# Fitting a minibinder to an exposed helix of a potassium channel

The chemical problem at this site is to cover a greasy patch that has acids around its edge. Burying the patch should pay, but a carboxylate shut away from water needs a polar partner. The target is a sequence from an Actinomycetes voltage-gated potassium channel, possibly a single domain, and the binder is a 92-residue miniprotein. Every structure and outcome here is computed, and none is a laboratory measurement.

Target: MTDHILVIGYGDTGRSAVNSVLASQSDARLTVLDIDFLAAVEATANGVAAVVGDGRDRCALDEAAADIADRVIVAVPDDLNAFLITRAVRPLNPDTLIVVVIREPVNHAIFTSDGIVTVHKQQPPDDRQT

Starting binder: QKKDKKLTKEQWEGFKEFREEMIEEFQEKFGDKEFDFDFNEDDFEGMTEEDLKEEMESVWKKYKKNGKSPKERRLLRLFLKYAADLIRAMRQ

Predicted starting complex, target first:
């Protein structure tokens, strides 16, 4: 059975997440959602379906098929935006597993809803390109 | 720089067809001439990757500004896929 996985944010973290998923589940159906058009072009050029849009925006999440995703990986570089994204995703998909990569460990506390798992990732301070 | 890279004939023909469809749809729906993708067949051979990205981003911004309908979103997905194909061709 093919999992549908939505990755929100296609910077360094999102690319790593996509690569990790493909390494472990080579037949997974991946969609990338990124607010930056050129990031979405890059994902598509790498063979991954992409949607340009804000992960906080219902229309963008609908286009990215968030409602049928078996897992949503939130890989944006800003923890507050990540939180807002989880708030936007949950009404569309009550049952999906949401994995949030957080930058500041203390922020795990704001991700208390059922079905949200946080993972801490340290980004190099001098390379914050999305 | 990859200014010498050429798109395949199929990619170039697909781009021209897609561009014509987008312009026609945009003009019919909005009566707006802003979506004028003024490429001829020779312009692509002279474009750098940066030039192409700038043009594609300009098209994206115009289209996003003017439409959110299901038809327009479908066209935008096709545009994104085609843009990625062009970038892959330039990088080889």
């Amino acid at each position: 059975m093919t999992d549908h996985i939505l990755v929100i944010g296609y910077g360094d973290t999102g690319r790593s997440a996509v690569n990790s998923v493909l390494a472990s589940q080579s037949d997974a159906r991946l969609t990338v959602l990124d607010i930056d058009f050129l990031a979405a072009v890059e994902a598509t050029a790498n063979g991954v379906a992409a949607v340009v849009g804000d992960g906080r925006d219902r229309c963008a999440l609908d286009e990215a098929a968030a409602d049928i995703a078996d897992r949503v990986i939130v890989a944006v570089p800003d923890d507050l935006n990540a939180f807002l994204i989880t708030r936007a995703v949950r009404p569309l998909n009550p049952d999906t597993l949401i994995v949030v990569v957080i930058r500041e460990p203390v922020n795990h506390a704001i991700f208390t809803s059922d079905g949200i798992v946080t993972v801490h990732k340290q980004q190099p301070p001098d390379d914050r390109q999305t | 720089q990859k200014k010498d890279k050429k798109l395949t004939k199929e990619q170039w023909e697909g781009f021209k067809e897609f561009r014509e469809e987008m312009i026609e749809e945009f003009q019919e729906k909005f009566g707006d001439k802003e979506f004028d993708f003024d490429f001829n067949e020779d312009d692509f051979e002279g474009m750098t990757e940066e030039d192409l990205k700038e043009e594609m981003e300009s098209v994206w911004k115009k289209y996003k500004k003017n439409g959110k309908s299901p038809k327009e979103r479908r066209l935008l997905r096709l545009f994104l896929k085609y843009a990625a194909d062009l970038i892959r061709a330039m990088r080889q």

The target's patch is a helix bearing F37, L38, A40, V41, T44 and A45, with V52 on a nearby strand and the acids D36, E42 and E63 at the margins. The binder meets it with helices 2 and 3. Each mutant is made from, and compared with, the best design so far, which I call the parent.

## The middle of helix 3

With L80W, predicted engagement of the target wanes sharply. The binder's L80 sits against target F37, A40, V41 and A50, and the tryptophan mutant has no reliable placement. The indole is probably too bulky for that space.

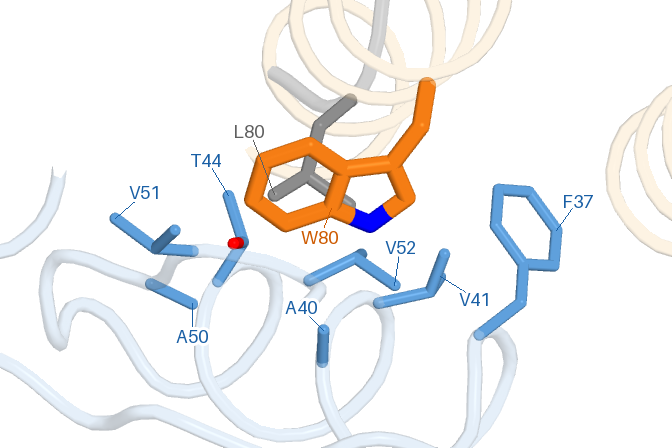
L80W near target F37, A40, V41 and A50, with the old side chain gray, the new one orange and target residues blue. In every panel, a dashed line is a polar contact in that particular model; the description keeps to bonds found in a majority of the models.

L80A is predicted to be unfavorable. Its docking is also uncertain, but a lone methyl group presumably leaves much of the surface under the leucine uncovered.

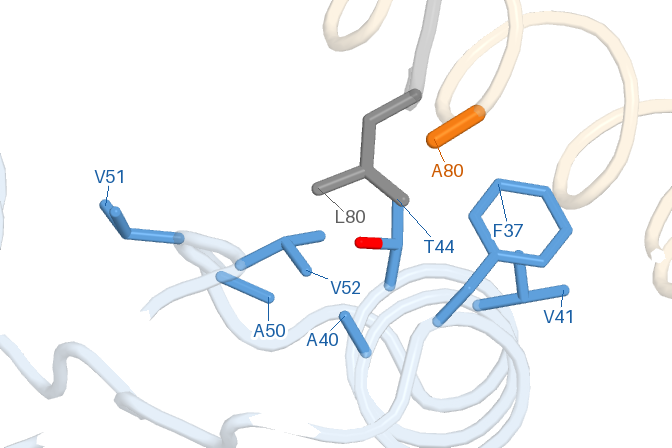
L80A near target F37, A40, V41 and A50.

## The charged rim

Against the parent, K53R, R73K and R77K together are predicted to make a poorer binder. In the parent, K53 lies on target L38, R73 grazes target E63, and R77 forms a salt bridge with that acid. Every charge is kept, yet no clear pose emerges. Side-chain shape may matter, though we cannot say at which position.

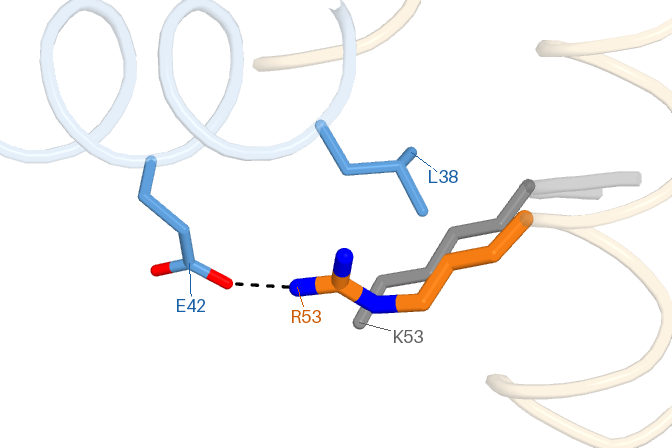
K53R beside target L38 and E42.

If the binder carries R91K, it is expected to bind less strongly. R91 forms a salt bridge with target E42, and the lysine mutant cannot be placed with confidence. Charge alone seems insufficient, perhaps because arginine reaches farther and offers several hydrogen-bond donors.

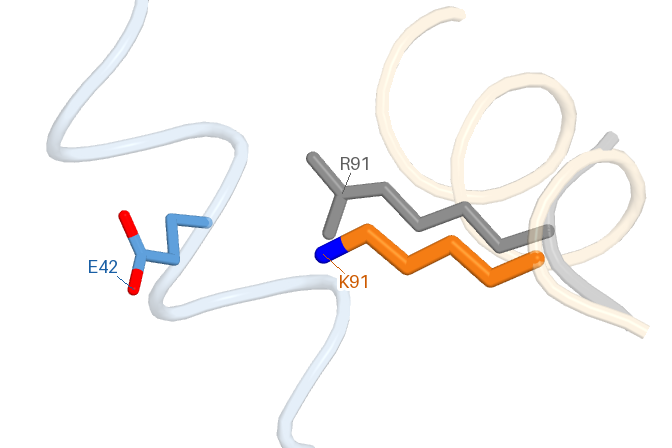
R91K beside target E42.

With M56I, R73E and R88F, modelled engagement falls steeply. M56 normally rests on target F37, while R88 lies over target A45 and hydrogen-bonds to the backbone of T44 and A45. Phenylalanine cannot make those bonds, and R73E puts an acid near target E63. With three changes and no dependable pose, the blame stays unassigned.

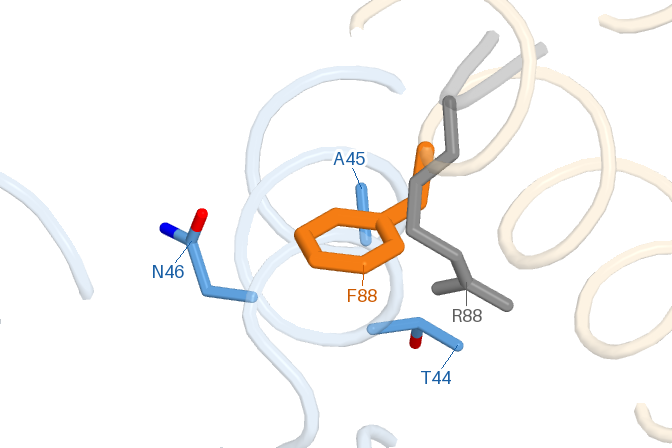
R88F, laid onto the parent's pose, near target T44, A45 and N46.

R91N is computed to be strongly unfavorable, and the docking is unresolved. Asparagine is short and neutral, so it cannot replace the salt bridge to target E42. That it fares worse than lysine suggests charge and reach both contribute.

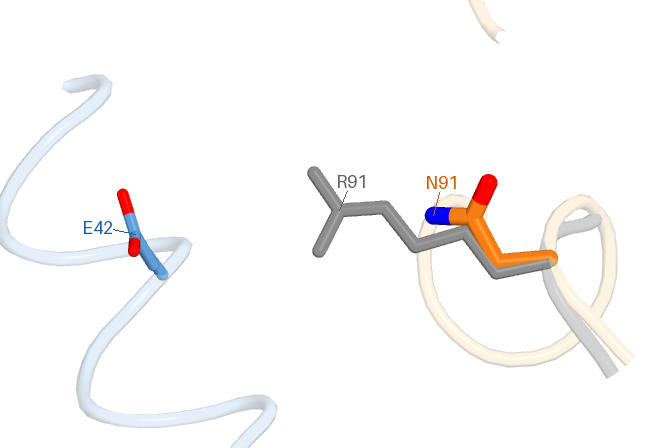
R91N beside target E42.

R77P is predicted to leave the binder about as good as the parent. The arginine's packing and salt bridge with target E63 disappear, proline finds no lasting contact, and binder E57 slips off target F37. I infer that this ion pair is worth little, perhaps because water competes for it.

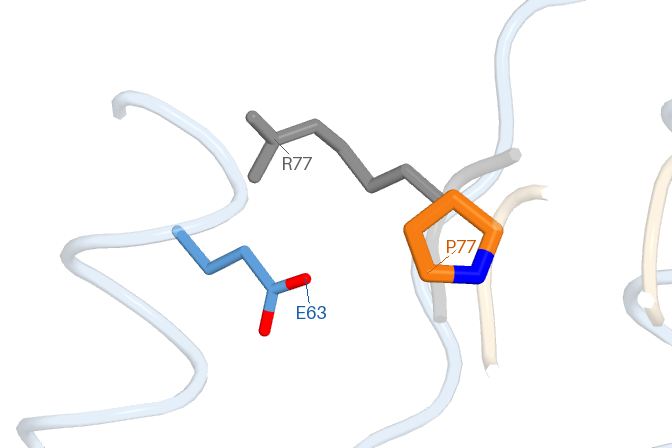
R77P beside target E63.

## The aromatic patch and its borders

A binder carrying E57I, R77G and R91Y is expected to bind far less strongly, and its pose is undetermined. The changes replace a glutamate lying on target F37 and the arginines paired with target E63 and E42. The single changes at 91 make R91Y a suspect, but this mutant does not isolate it.

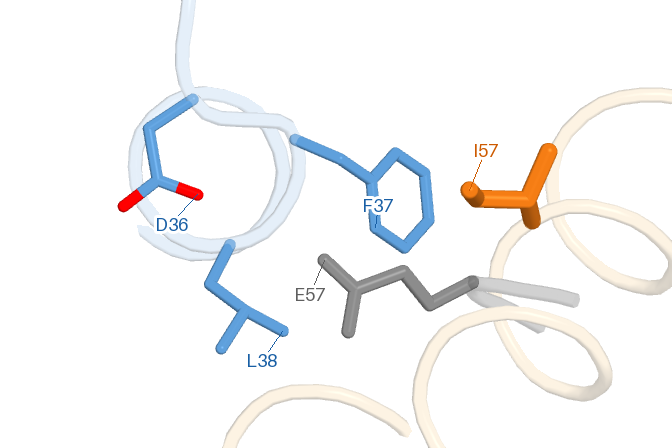
E57I near target D36, F37 and L38.

With E57Q, predicted engagement strengthens. The binder's glutamate lies on target F37 but also brings its negative charge close to target D36. Glutamine keeps the F37 contact and adds one with L38. An amide of nearly the same shape probably relieves the repulsion and settles more easily against these nonpolar residues. This mutant becomes the parent.

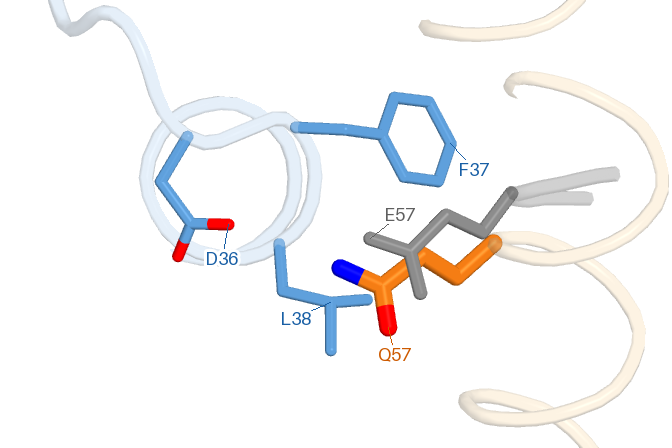
E57Q near target D36, F37 and L38.

The combination of Q57E, L80A and Y82S is predicted to be very unfavorable. It restores the acid near target D36 and trims the leucine covering target F37, A40 and V41, while Y82 has no regular target contact to lose. No trustworthy pose results. The first two changes each go against an earlier comparison, and the serine's share is unknown.

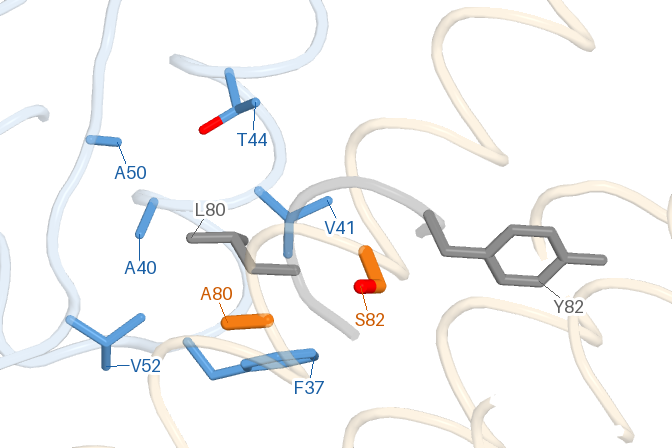
L80A and Y82S, with target F37, A40, V41 and T44.

Relative to the parent, W60I, A83P and I87T are predicted to give a much poorer binder, with no settled orientation. W60 lies against target F37 and V52, A83 brushes F37 and V41, and I87 brushes V41 and A45. Losing the indole, putting proline within a helix and adding a hydroxyl beside nonpolar residues could each do harm.

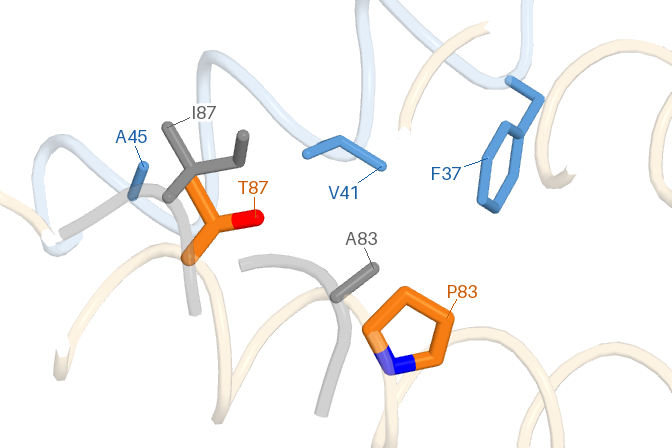
I87T and A83P, laid onto the parent's pose, near target F37, V41 and A45.

With F79Q, the binder is expected to hold the target much less strongly. F79 rests against target F37, and the mutant lacks a credible pose. A polar amide is probably a poor substitute for that ring, which may also support the binder's own core.

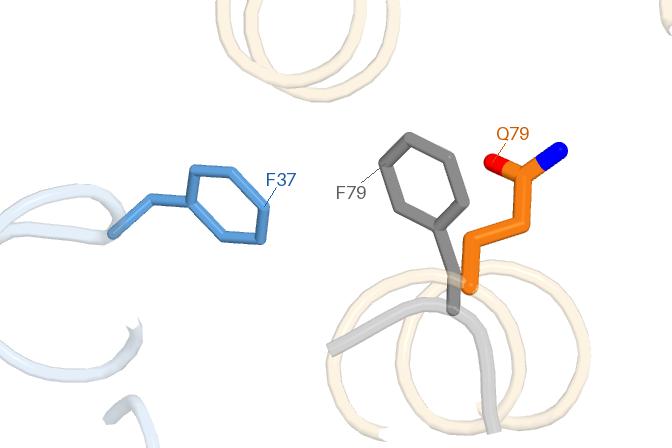
F79Q beside target F37.

## Along helix 3

With R91I, computed engagement drops sharply and the placement becomes uncertain. Isoleucine offers target E42 neither charge nor hydrogen bonds. As with lysine and asparagine, the result points to a need for arginine's long, charged side chain.

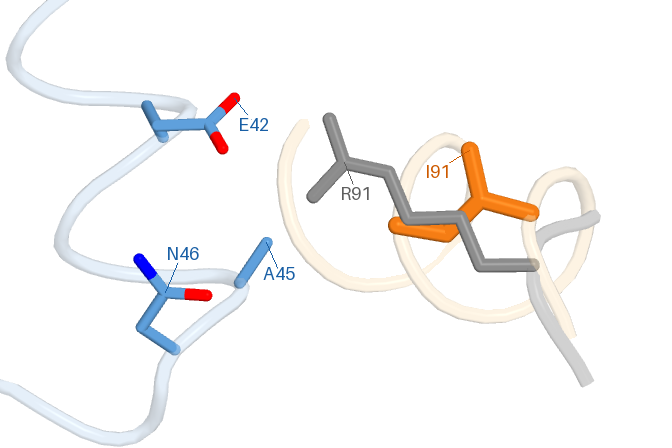
R91I, laid onto the parent's pose, near target E42, A45 and N46.

Together, L80V, Y82L and A89L are predicted to be favorable. V80 keeps the leucine's contacts with target F37 and V41 but loses the one with A40. Positions 82 and 89 make no persistent target contact before or after, so any effect there may come through the binder's fold. The contacts do not explain the gain, and no single change can claim it. All three pass into the new parent.

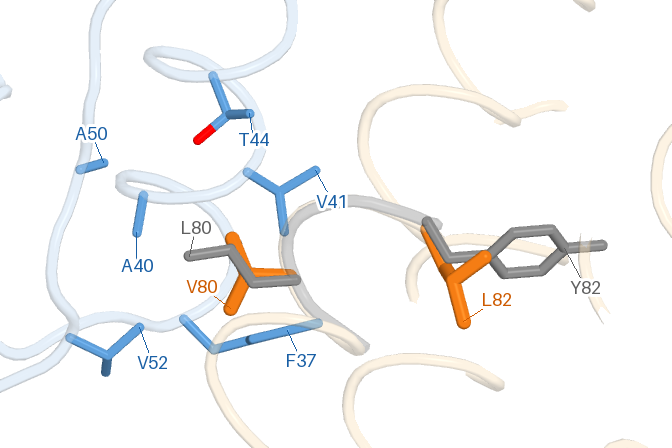
L80V and Y82L, with target F37, A40, V41 and T44.

## Behind the contact surface

Against that parent, V59I is predicted to make a better binder. Neither side chain at 59 stays in touch with the target, but other contacts shift. Binder K53 gains packing on target V41, E54 meets target L38, and R73 hydrogen-bonds to the backbone of target V52, while W60 leaves V52. The extra carbon may adjust how the binder's helices sit together. V59I is carried forward.

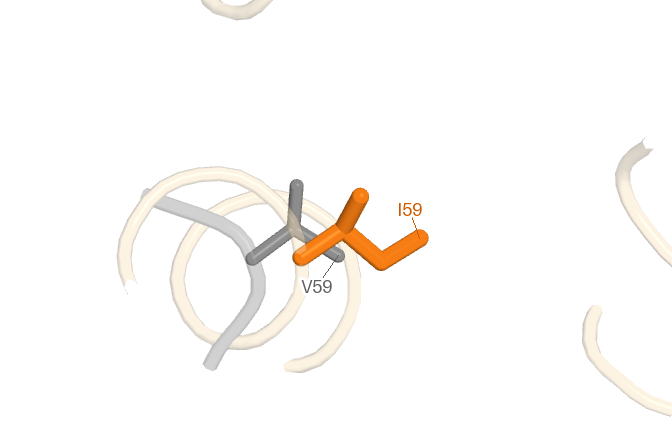
V59I, with no target residue close enough to be drawn.

If the binder's own D36 is changed, as D36P, it is expected to bind less strongly. This loop position has no stable target contact in either form. Even so, K53 loses its packing on target V41 and its salt bridge with E42, and E54 leaves target L38. W60 returns to target V52 and R88 bonds to the T44 backbone, apparently without compensating. Proline may restrict the loop and so shift the helices.

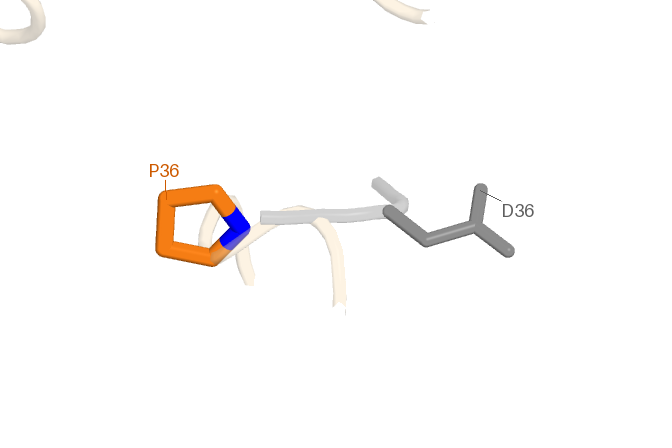
Binder D36P, with the parent laid onto the new pose and no target residue close enough to be drawn.

## What this surface asks of a binder

The best design carries E57Q, V59I, L80V, Y82L and A89L. It has a confidently modelled interface and is predicted to bind far better than the starting binder.

Final binder: QKKDKKLTKEQWEGFKEFREEMIEEFQEKFGDKEFDFDFNEDDFEGMTEEDLKEEMQSIWKKYKKNGKSPKERRLLRLFVKLAADLIRLMRQ

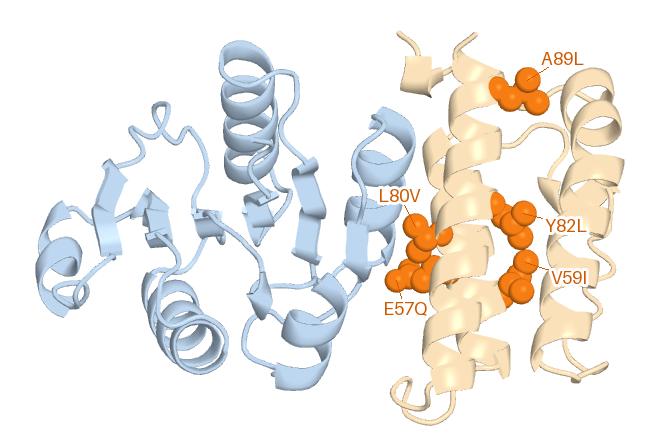
The final complex, with the target pale blue, the binder pale orange and side chains that differ from the start as orange spheres.

The predictions favor a close, largely nonpolar cover over target F37, supplied by binder M56, Q57, L76, F79 and V80. Position 79 prefers phenylalanine to glutamine. Position 80 suits a medium aliphatic side chain, either leucine or, with its accompanying changes, valine, which also reaches target A40 in the final model. Binder A83, A84, I87 and R88 extend the cover over target V41, T44 and A45, though none is tested alone.

At the rim, the predictions favor arginine at 91, which pairs with target E42 and hydrogen-bonds to N46, and neutral glutamine at 57 near target D36. Binder K53 also pairs with E42, whereas the salt bridge from R77 to target E63 looks dispensable in the starting design. Behind the interface, isoleucine at 59 is preferred to valine.

The changes they disfavor are tryptophan or alanine at 80, an acid at 57, a polar amide at 79, every tested replacement of R91, and proline at position 36 of the binder's loop.